# Fitting a helical minibinder to a charged site on a DUF3870 protein

A surface rich in lysine and arginine poses a double problem. The charged tips of these side chains are comfortable in water and need polar partners if they are buried, while their hydrocarbon stems can pack against nonpolar groups. The target here, a bacterial DUF3870 domain-containing protein, mixes such residues with acidic and hydrophobic ones across its helices, strands and a loop.

Target sequence: MYDKDTVYIVGHGRTSSDNAITHHYKIFFISFVVKIETTEIIDLECSATVDITKKFVHSLFIGKKLGEFDEEIEEEIKRRYFGSSQRAIIVAYKDGVKKFNECKQRYYDQ

Starting minibinder, 75 residues: SNYYSRLFTLEELRDQITFRIEAIAALRAFKAENPGNRRLTREIEAELRDVRDELADYIEMAREKAAQEAREAAQ

Here is the predicted structure of the unmutated complex.
């Protein structure tokens, strides 16, 4: 289904890390499908269970690039996503950028 | 890298370290529960190698971040 010039990258974040009472951490992740050459995110899904949440998060990243951290994406998340996983989404995005660029450098560049 | 250590907060780096420590422990337990399964063992060991590499990266990033914060606090 996906072209051979795409890679699968999982960015991890943790939810509820600021809950001082419980110190309970929940695993959150975003799976990205990324074009190697253009760095374009052509598909993604987050680990949320609610379909509207998955669709909304999808809309924040689809067509964007994972080749570098885009502060405008972070700002849009802060401005528009008022769920408890907001920070987890941002961190999963940061982790995804790191993993993608390391994968590209290690296996595909030169 | 200096770029990525700037991108994350120190708390975020510590969370990423903790996640990978927990993942390594879970992978080791899964391997121990399936002795004699050579294919699964090879897959788990490959994943362990990857997660350990990521862990080392985040530990170094956390050191860099802590050093950056110490320098800024001394100003």
């Amino acid at each position: 289904m996906y072209d051979k010039d795409t890679v699968y990258i999982v960015g991890h974040g943790r939810t509820s890390s600021d809950n001082a009472i419980t110190h309970h951490y929940k695993i959150f992740f975003i799976s990205f499908v990324v074009k190697i050459e253009t760095t374009e995110i052509i598909d993604l899904e987050c680990s949320a269970t609610v379909d509207i949440t998955k669709k909304f998060v999808h809309s924040l990243f689809i067509g964007k690039k994972l080749g570098e951290f885009d502060e405008e994406i972070e700002e849009e998340i802060k401005r528009r996503y008022f769920g408890s996983s907001q920070r987890a989404i941002i961190v999963a995005y940061k982790d995804g950028v790191k993993k993608f660029n390391e994968c590209k450098q290690r296996y595909y560049d030169q | 890298s200096n770029y990525y250590s700037r991108l994350f907060t120190l708390e975020e780096l510590r969370d990423q370290i903790t996640f990978r420590i927990e993942a390594i422990a879970a992978l080791r337990a899964f391997k121990a529960e399936n002795p004699g399964n050579r294919r699964l063992t090879r897959e788990i060991e490959a994943e362990l190698r990857d997660v350990r590499d990521e862990l080392a990266d985040y530990i170094e990033m956390a050191r860099e971040k802590a050093a950056q914060e110490a320098r800024e606090a001394a100003q």

The binder's first helix and the following loop lie against target Phe69, Lys94 and Lys98. Its second helix crosses target Val91 and reaches the strand residues His12, Arg14 and Ile27. Its third helix faces Asp95, Lys98, Lys99 and Glu102 on a target helix.

Structures and outcomes alike are computed rather than measured, with each change in binding read from how a structure prediction model scores the variant's interface. Every design is made from, and compared with, the best one so far, called the parent.

## 1. F8S/E22I

F8S/E22I is predicted to destabilize the complex greatly. In the parent, loop residue Phe8 rests against target Lys94, and Glu22 in helix 2 forms a salt bridge with target Arg14. Serine gives up the ring and isoleucine the charge. The variant cannot be placed reliably on the target, and either loss could be responsible.

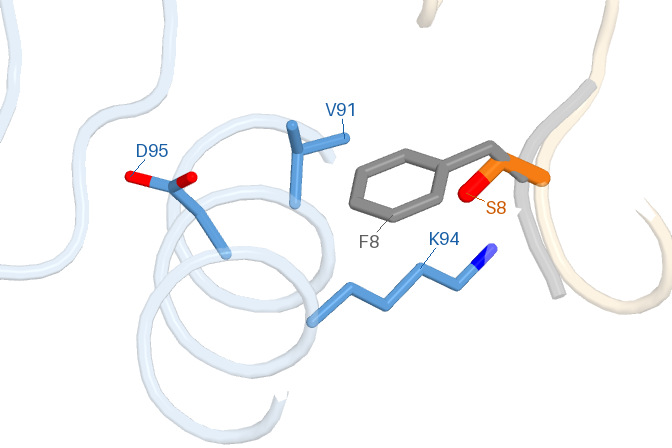
F8S overlaid on the parent's pose near target Val91, Lys94 and Asp95, with the old side chain gray, the new one orange and target residues blue. These views use one predicted model apiece and draw its polar contacts as dashes; the text follows the consensus of the predictions, so the two can differ.

## 2. E12F/D15V/E54Q/Y58D

E12F/D15V/E54Q/Y58D is far inferior by the score. The parent's Glu12 and Glu54 pair with target Lys94 and Lys99, its Asp15 lies against target Arg14, and its Tyr58 hydrogen-bonds to target Asp95. The substitutions strip acids from beside basic residues and introduce one near another acid. This probably spoils the charge matching, although no dependable binding mode emerges to show it.

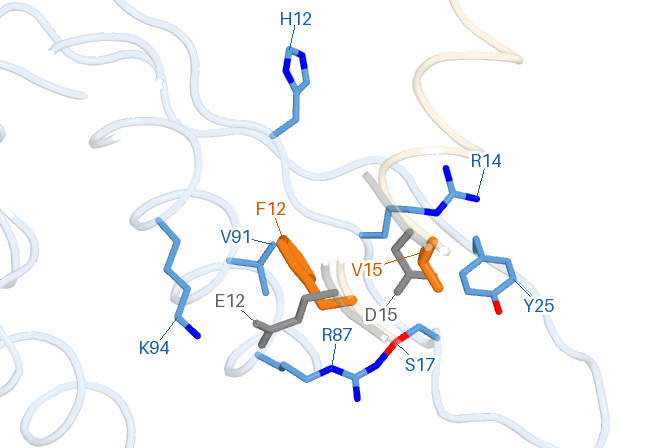
E12F and D15V superimposed on the parent's pose, with target residues including Arg14, Arg87, Val91 and Lys94.

## 3. L7A/D15E

The calculation disfavors L7A/D15E. Leu7 in binder helix 1 touches both Phe69 and Lys94 of the target. Alanine keeps the phenylalanine contact and a backbone hydrogen bond to the lysine, but no longer packs against that lysine. The binder's longer Glu15 only grazes target Arg14, which aspartate contacted more fully. Looser packing at either position may explain the decline.

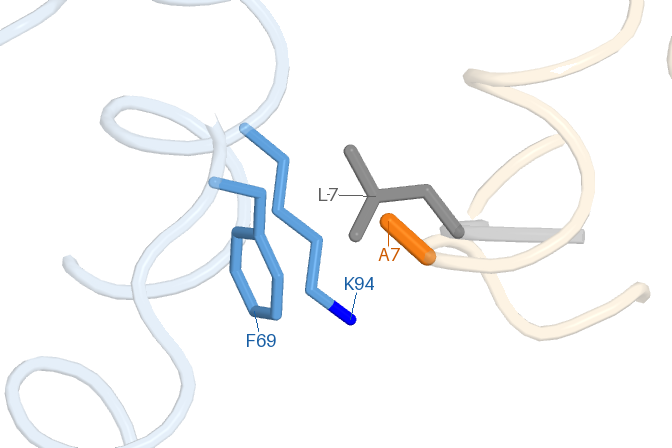
L7A beside target Phe69 and Lys94.

## 4. L7F/E54G/Y58D/M61V

Predicted binding is weaker with L7F/E54G/Y58D/M61V. The binder's Phe7 retains leucine's contacts and also reaches target Val97. In helix 3, however, Gly54 loses the salt bridge to target Lys99, and Val61 scarcely reaches target Lys98. Binder Asp58 pairs with that same Lys98 but sets a negative charge beside target Asp95, where tyrosine made a hydrogen bond. The helix 3 losses plausibly outweigh anything the new ring offers.

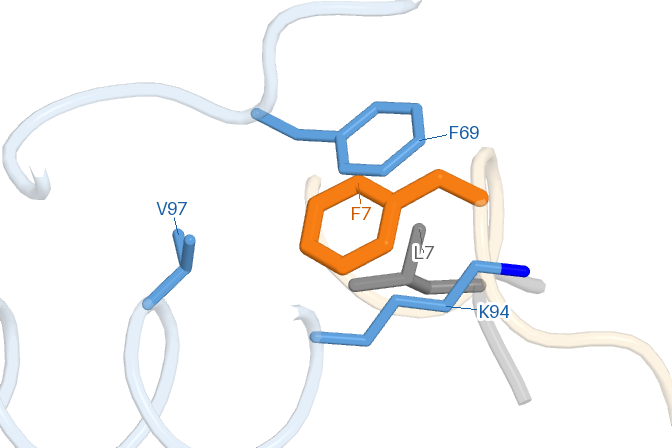
L7F with target Phe69, Lys94 and Val97.

## 5. E11M/Y58M

E11M/Y58M is strongly disfavored by the calculation. The parent's Glu11 forms a salt bridge with target Arg87, while its Tyr58 both bonds to target Asp95 and leans on target Lys98. Methionine can supply nonpolar surface but is a poor substitute in either polar interaction. The variant's placement is uncertain, so the two effects cannot be told apart.

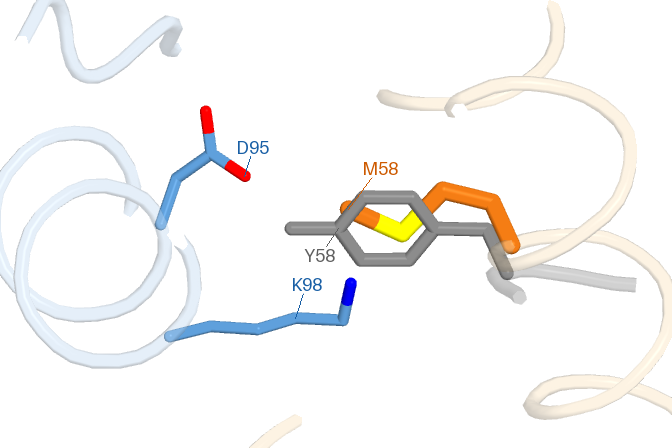
Y58M near target Asp95 and Lys98.

## 6. L7I/A23L/E54D/M61W

L7I/A23L/E54D/M61W is superior by the score and becomes the parent. Where binder Glu54 paired only with target Lys99, the shorter Asp54 bridges both Lys98 and Lys99, despite lying near target Glu102. Trp61 takes over methionine's contact with target Lys98, offering a broad ring of the kind that suits a lysine side chain.

In helix 1, Ile7 still touches target Phe69 and keeps the backbone bond to target Lys94, though it loses the packing there. Leu23 in helix 2 has no consistent target partner. Better engagement of the neighboring lysines is a reasonable explanation, but no single substitution can take the credit.

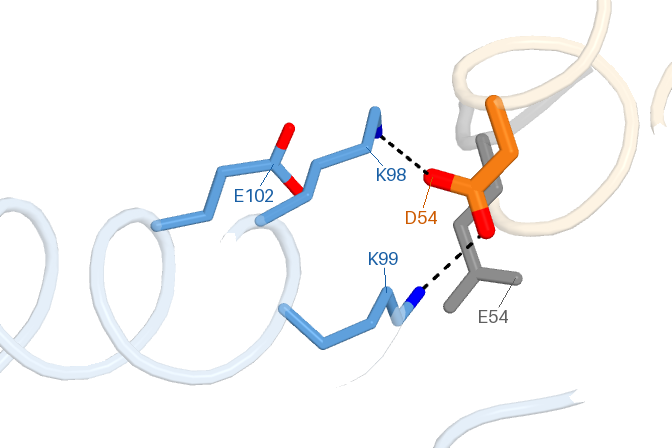
E54D with target Lys98, Lys99 and Glu102.

## 7. F19L/E22Q

F19L/E22Q leaves predicted binding essentially unchanged and is not carried forward. Binder Leu19 covers target His12, Arg14 and Ile27 as phenylalanine does, and the binder's Leu23 now meets that isoleucine too. Glu22 only brushes target Arg14 in this parent, and glutamine is similarly peripheral. The strand patch thus appears to accept a sizable hydrophobic side chain without requiring a ring.

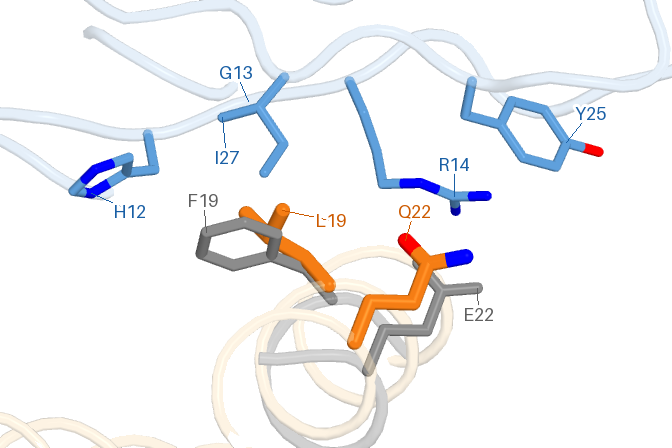
F19L and E22Q with target His12, Gly13, Arg14, Tyr25 and Ile27.

## 8. I7L/L23A/T41V/W61M

I7L/L23A/T41V/W61M is predicted to destabilize the complex. It restores three starting residues, keeps Asp54 and adds Val41, which makes no regular contact with the target. Binder Leu7 regains its packing against target Lys94, and Met61 still touches target Lys98, but the binder's Asp54 loses its salt bridge to the latter. This suggests that the aspartate depends on the substitutions that arrived with it, although T41V could carry its own cost.

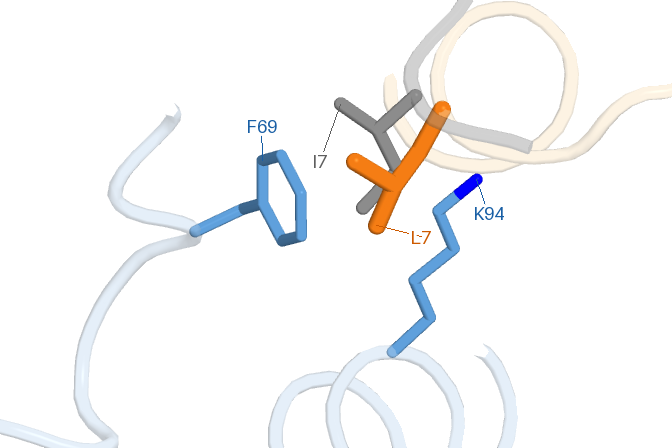
I7L next to target Phe69 and Lys94.

## 9. F19A/Y58K

With F19A/Y58K, predicted binding is much weaker. Alanine removes most of the side chain that binder Phe19 lays across target His12, Arg14 and Ile27. Lysine at binder position 58 might pair with target Asp95, but it also replaces a ring with a positive charge beside target Lys98. Both are plausible liabilities, though the model finds no convincing arrangement of the complex.

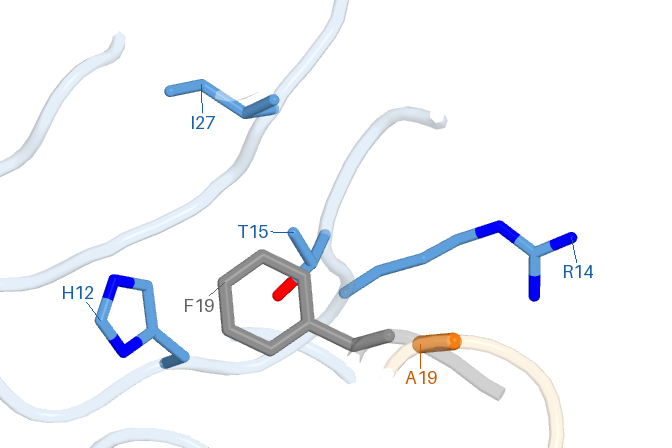
F19A with target His12, Arg14, Thr15 and Ile27.

## 10. V51A/E60R

The calculation favors V51A/E60R, making it the new parent. Both positions lie in binder helix 3, and neither has a persistent target contact before or after substitution, so the contacts do not explain the gain. Alanine generally suits a helix better than valine does, which makes an effect on the binder's own fold one possibility.

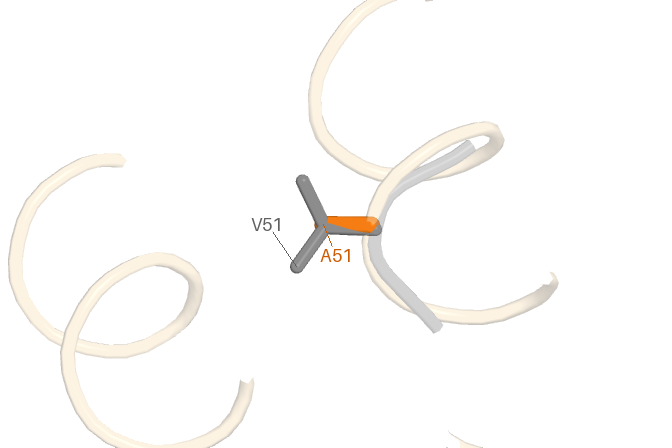
V51A, with no target residue near enough to be drawn.

## 11. F8L/E12D/E22Y/D54E

By the score, F8L/E12D/E22Y/D54E is far inferior. In the parent, Phe8 and Glu12 converge on target Lys94, Glu22 again pairs with target Arg14, and Asp54 bridges target Lys98 and Lys99. The variant has no trustworthy pose. Tyrosine removes a charge, and even the three conservative exchanges alter reach or shape, so several parts of the interface may be disturbed together.

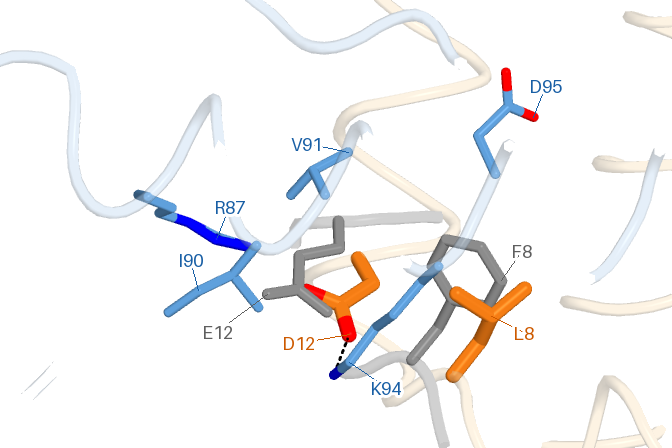
E12D and F8L with target Arg87, Ile90, Val91, Lys94 and Asp95.

## 12. F8M/D15L/E22R/D50S

F8M/D15L/E22R/D50S weakens predicted binding. The binder's Met8 preserves the contact with target Lys94, and position 15 stays marginal. The clearer changes are electrostatic: binder Arg22 faces target Arg14 with a like charge where there was a salt bridge, and Ser50 gives up the pairing of Asp50 with target Lys99. Poorer complementarity to these basic residues is the likely cause.

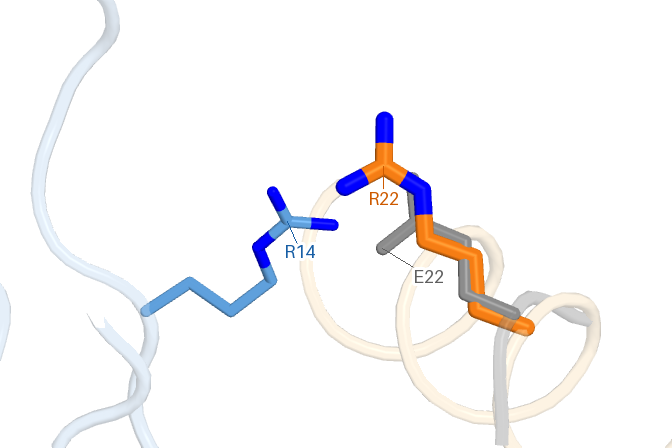
E22R beside target Arg14.

## 13. Y4W/E12I

The calculation heavily disfavors Y4W/E12I. The parent's Tyr4 sits against target Lys98, while its Glu12 touches target Val91 and forms a salt bridge with target Lys94. Isoleucine could imitate the nonpolar stem of glutamate but not its charged tip, and tryptophan needs more room than tyrosine. With the variant's position unresolved, either mismatch may matter.

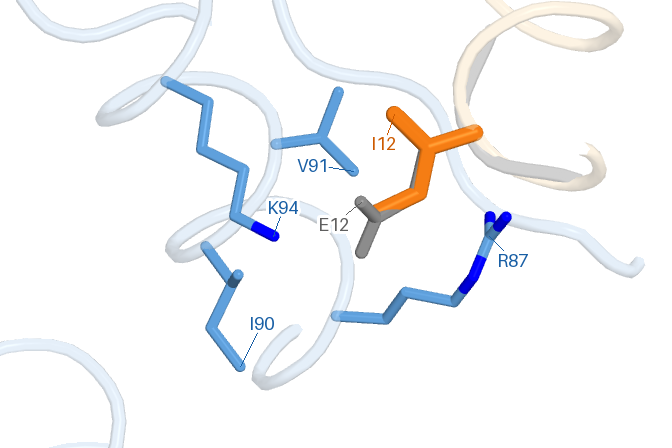
E12I among target Arg87, Ile90, Val91 and Lys94.

## 14. Y3R/Y4F

Y3R/Y4F is inferior to the parent by the score. Tyr3 in binder helix 1 hydrogen-bonds to the backbone of target Phe69, whereas arginine merely skims target Glu68 and Asn101. Without its hydroxyl, the ring at binder position 4 shifts from target Lys98 to target Val97 and Asn101. The new packing seems not to repay the lost interactions.

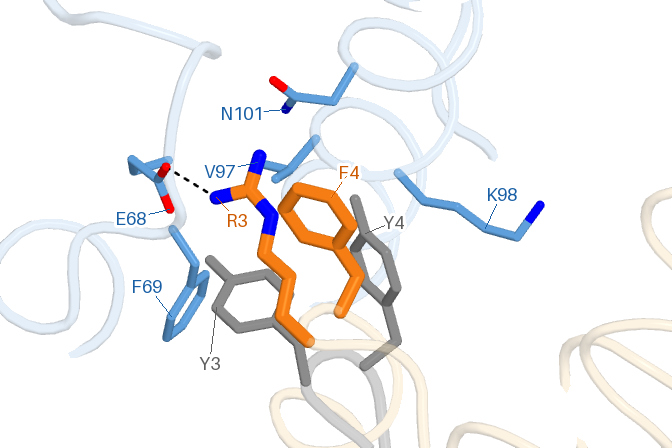
Y3R and Y4F with target Glu68, Phe69, Val97, Lys98 and Asn101.

## 15. R20E/Y58F

R20E/Y58F is predicted to make the complex less stable. Target Asp95 loses both its salt bridge from binder Arg20 and its hydrogen bond from binder Tyr58. Nearby, the binder's Asp50 also stops pairing with target Lys99. Because Phe58 still lies against target Lys98, the result points to the polar network around the target's aspartate, without showing which partner matters more.

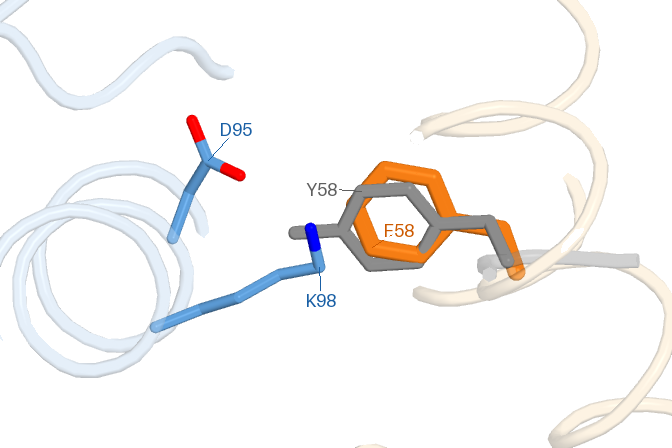
Y58F with target Asp95 and Lys98.

## 16. I7S/Q16R/F19M/D57P

Predicted binding is far weaker for I7S/Q16R/F19M/D57P. The parent's Gln16 nestles against target Val91 and Asp95 and hydrogen-bonds to the backbone of target His12, a spot where arginine may be too long. Serine cuts the nonpolar surface offered to target Phe69, and methionine reshapes the cover over the target's strands. Proline removes a salt bridge to target Lys98 and may distort helix 3. No reliable pose is available to distinguish these causes.

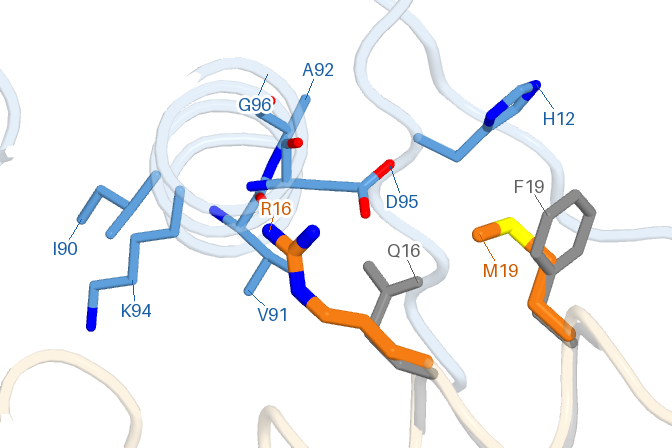
Q16R and F19M laid onto the parent's pose, with target residues including His12, Val91, Lys94 and Asp95.

## 17. Y3L/Q16R/D50Y/D54Q

Y3L/Q16R/D50Y/D54Q is predicted to destabilize the complex severely. Leucine cannot reproduce the hydrogen bond from binder Tyr3 to target Phe69, and arginine again displaces binder Gln16. Replacing Asp50 and Asp54 also neutralizes the binder's partners for target Lys99. Lost bonds and added net positive charge would be expected to suit this site poorly, though the variant's docking remains uncertain.

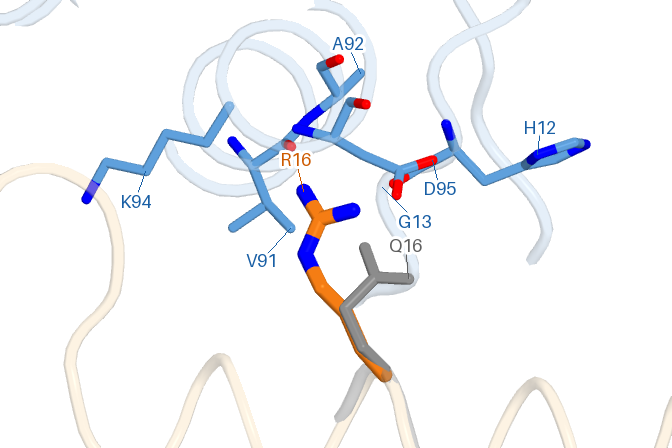
Q16R mapped onto the parent's pose near target His12, Gly13, Val91 and Asp95.

## 18. I7Y/F8Y/E22W/D57Q

I7Y/F8Y/E22W/D57Q is much inferior by the score. It does make new contacts: binder Tyr7 reaches target Glu71, Tyr8 hydrogen-bonds to the target backbone at Lys94 and Asp95, and Trp22 meets target Ile27. Yet the salt bridges from binder positions 22 and 57 to target Arg14 and Lys98 disappear, and the binder's Tyr3 and Tyr4 lose their holds on target Phe69 and Lys98. The added bulk may displace helix 1, a reminder to weigh new contacts against those lost elsewhere.

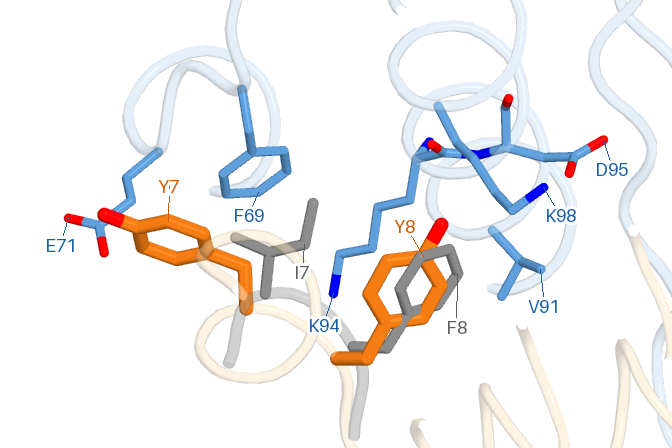
F8Y and I7Y with target residues including Phe69, Glu71, Lys94 and Asp95.

## The best design and what the predictions favor

Design 10 is the best overall and is far superior to the start by the score, with a confidently predicted interface. It carries L7I/A23L/V51A/E54D/E60R/M61W.

Final sequence: SNYYSRIFTLEELRDQITFRIELIAALRAFKAENPGNRRLTREIEAELRDARDDLADYIRWAREKAAQEAREAAQ

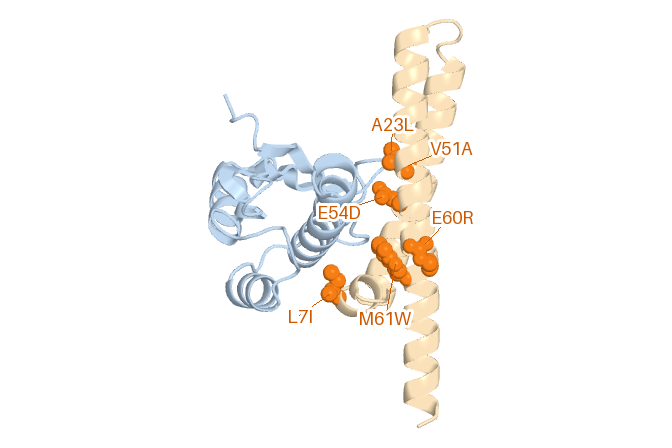
The whole final complex, with the target pale blue, the binder pale orange and side chains that differ from the start shown as orange spheres.

Every design changes several residues, so preferences at single positions are inferences. Overall, the predictions favor giving the target's lysines both acidic partners and nonpolar cover. Binder Glu12 and Phe8 do this for target Lys94. Around target Lys98 and Lys99, the binder supplies charge through Asp50, Asp54 and Asp57, and rings through Tyr4, Tyr58 and Trp61.

They also favor keeping specific polar links: binder Arg20 and Tyr58 to target Asp95, and binder Tyr3 and Gln16 to the target backbone. Binder position 19 suits a substantial hydrophobe, phenylalanine or leucine, over the target's strands. Isoleucine serves at position 7 beside target Phe69, and position 22 accepts glutamate or glutamine near target Arg14.

The changes to avoid, by these predictions, are replacing binder Phe8, Glu12 or Tyr58, putting arginine at 16 or 22, shrinking the side chains at 7 or 19, stripping the acids that face the target's lysines, and adding bulk at the expense of existing salt bridges and hydrogen bonds.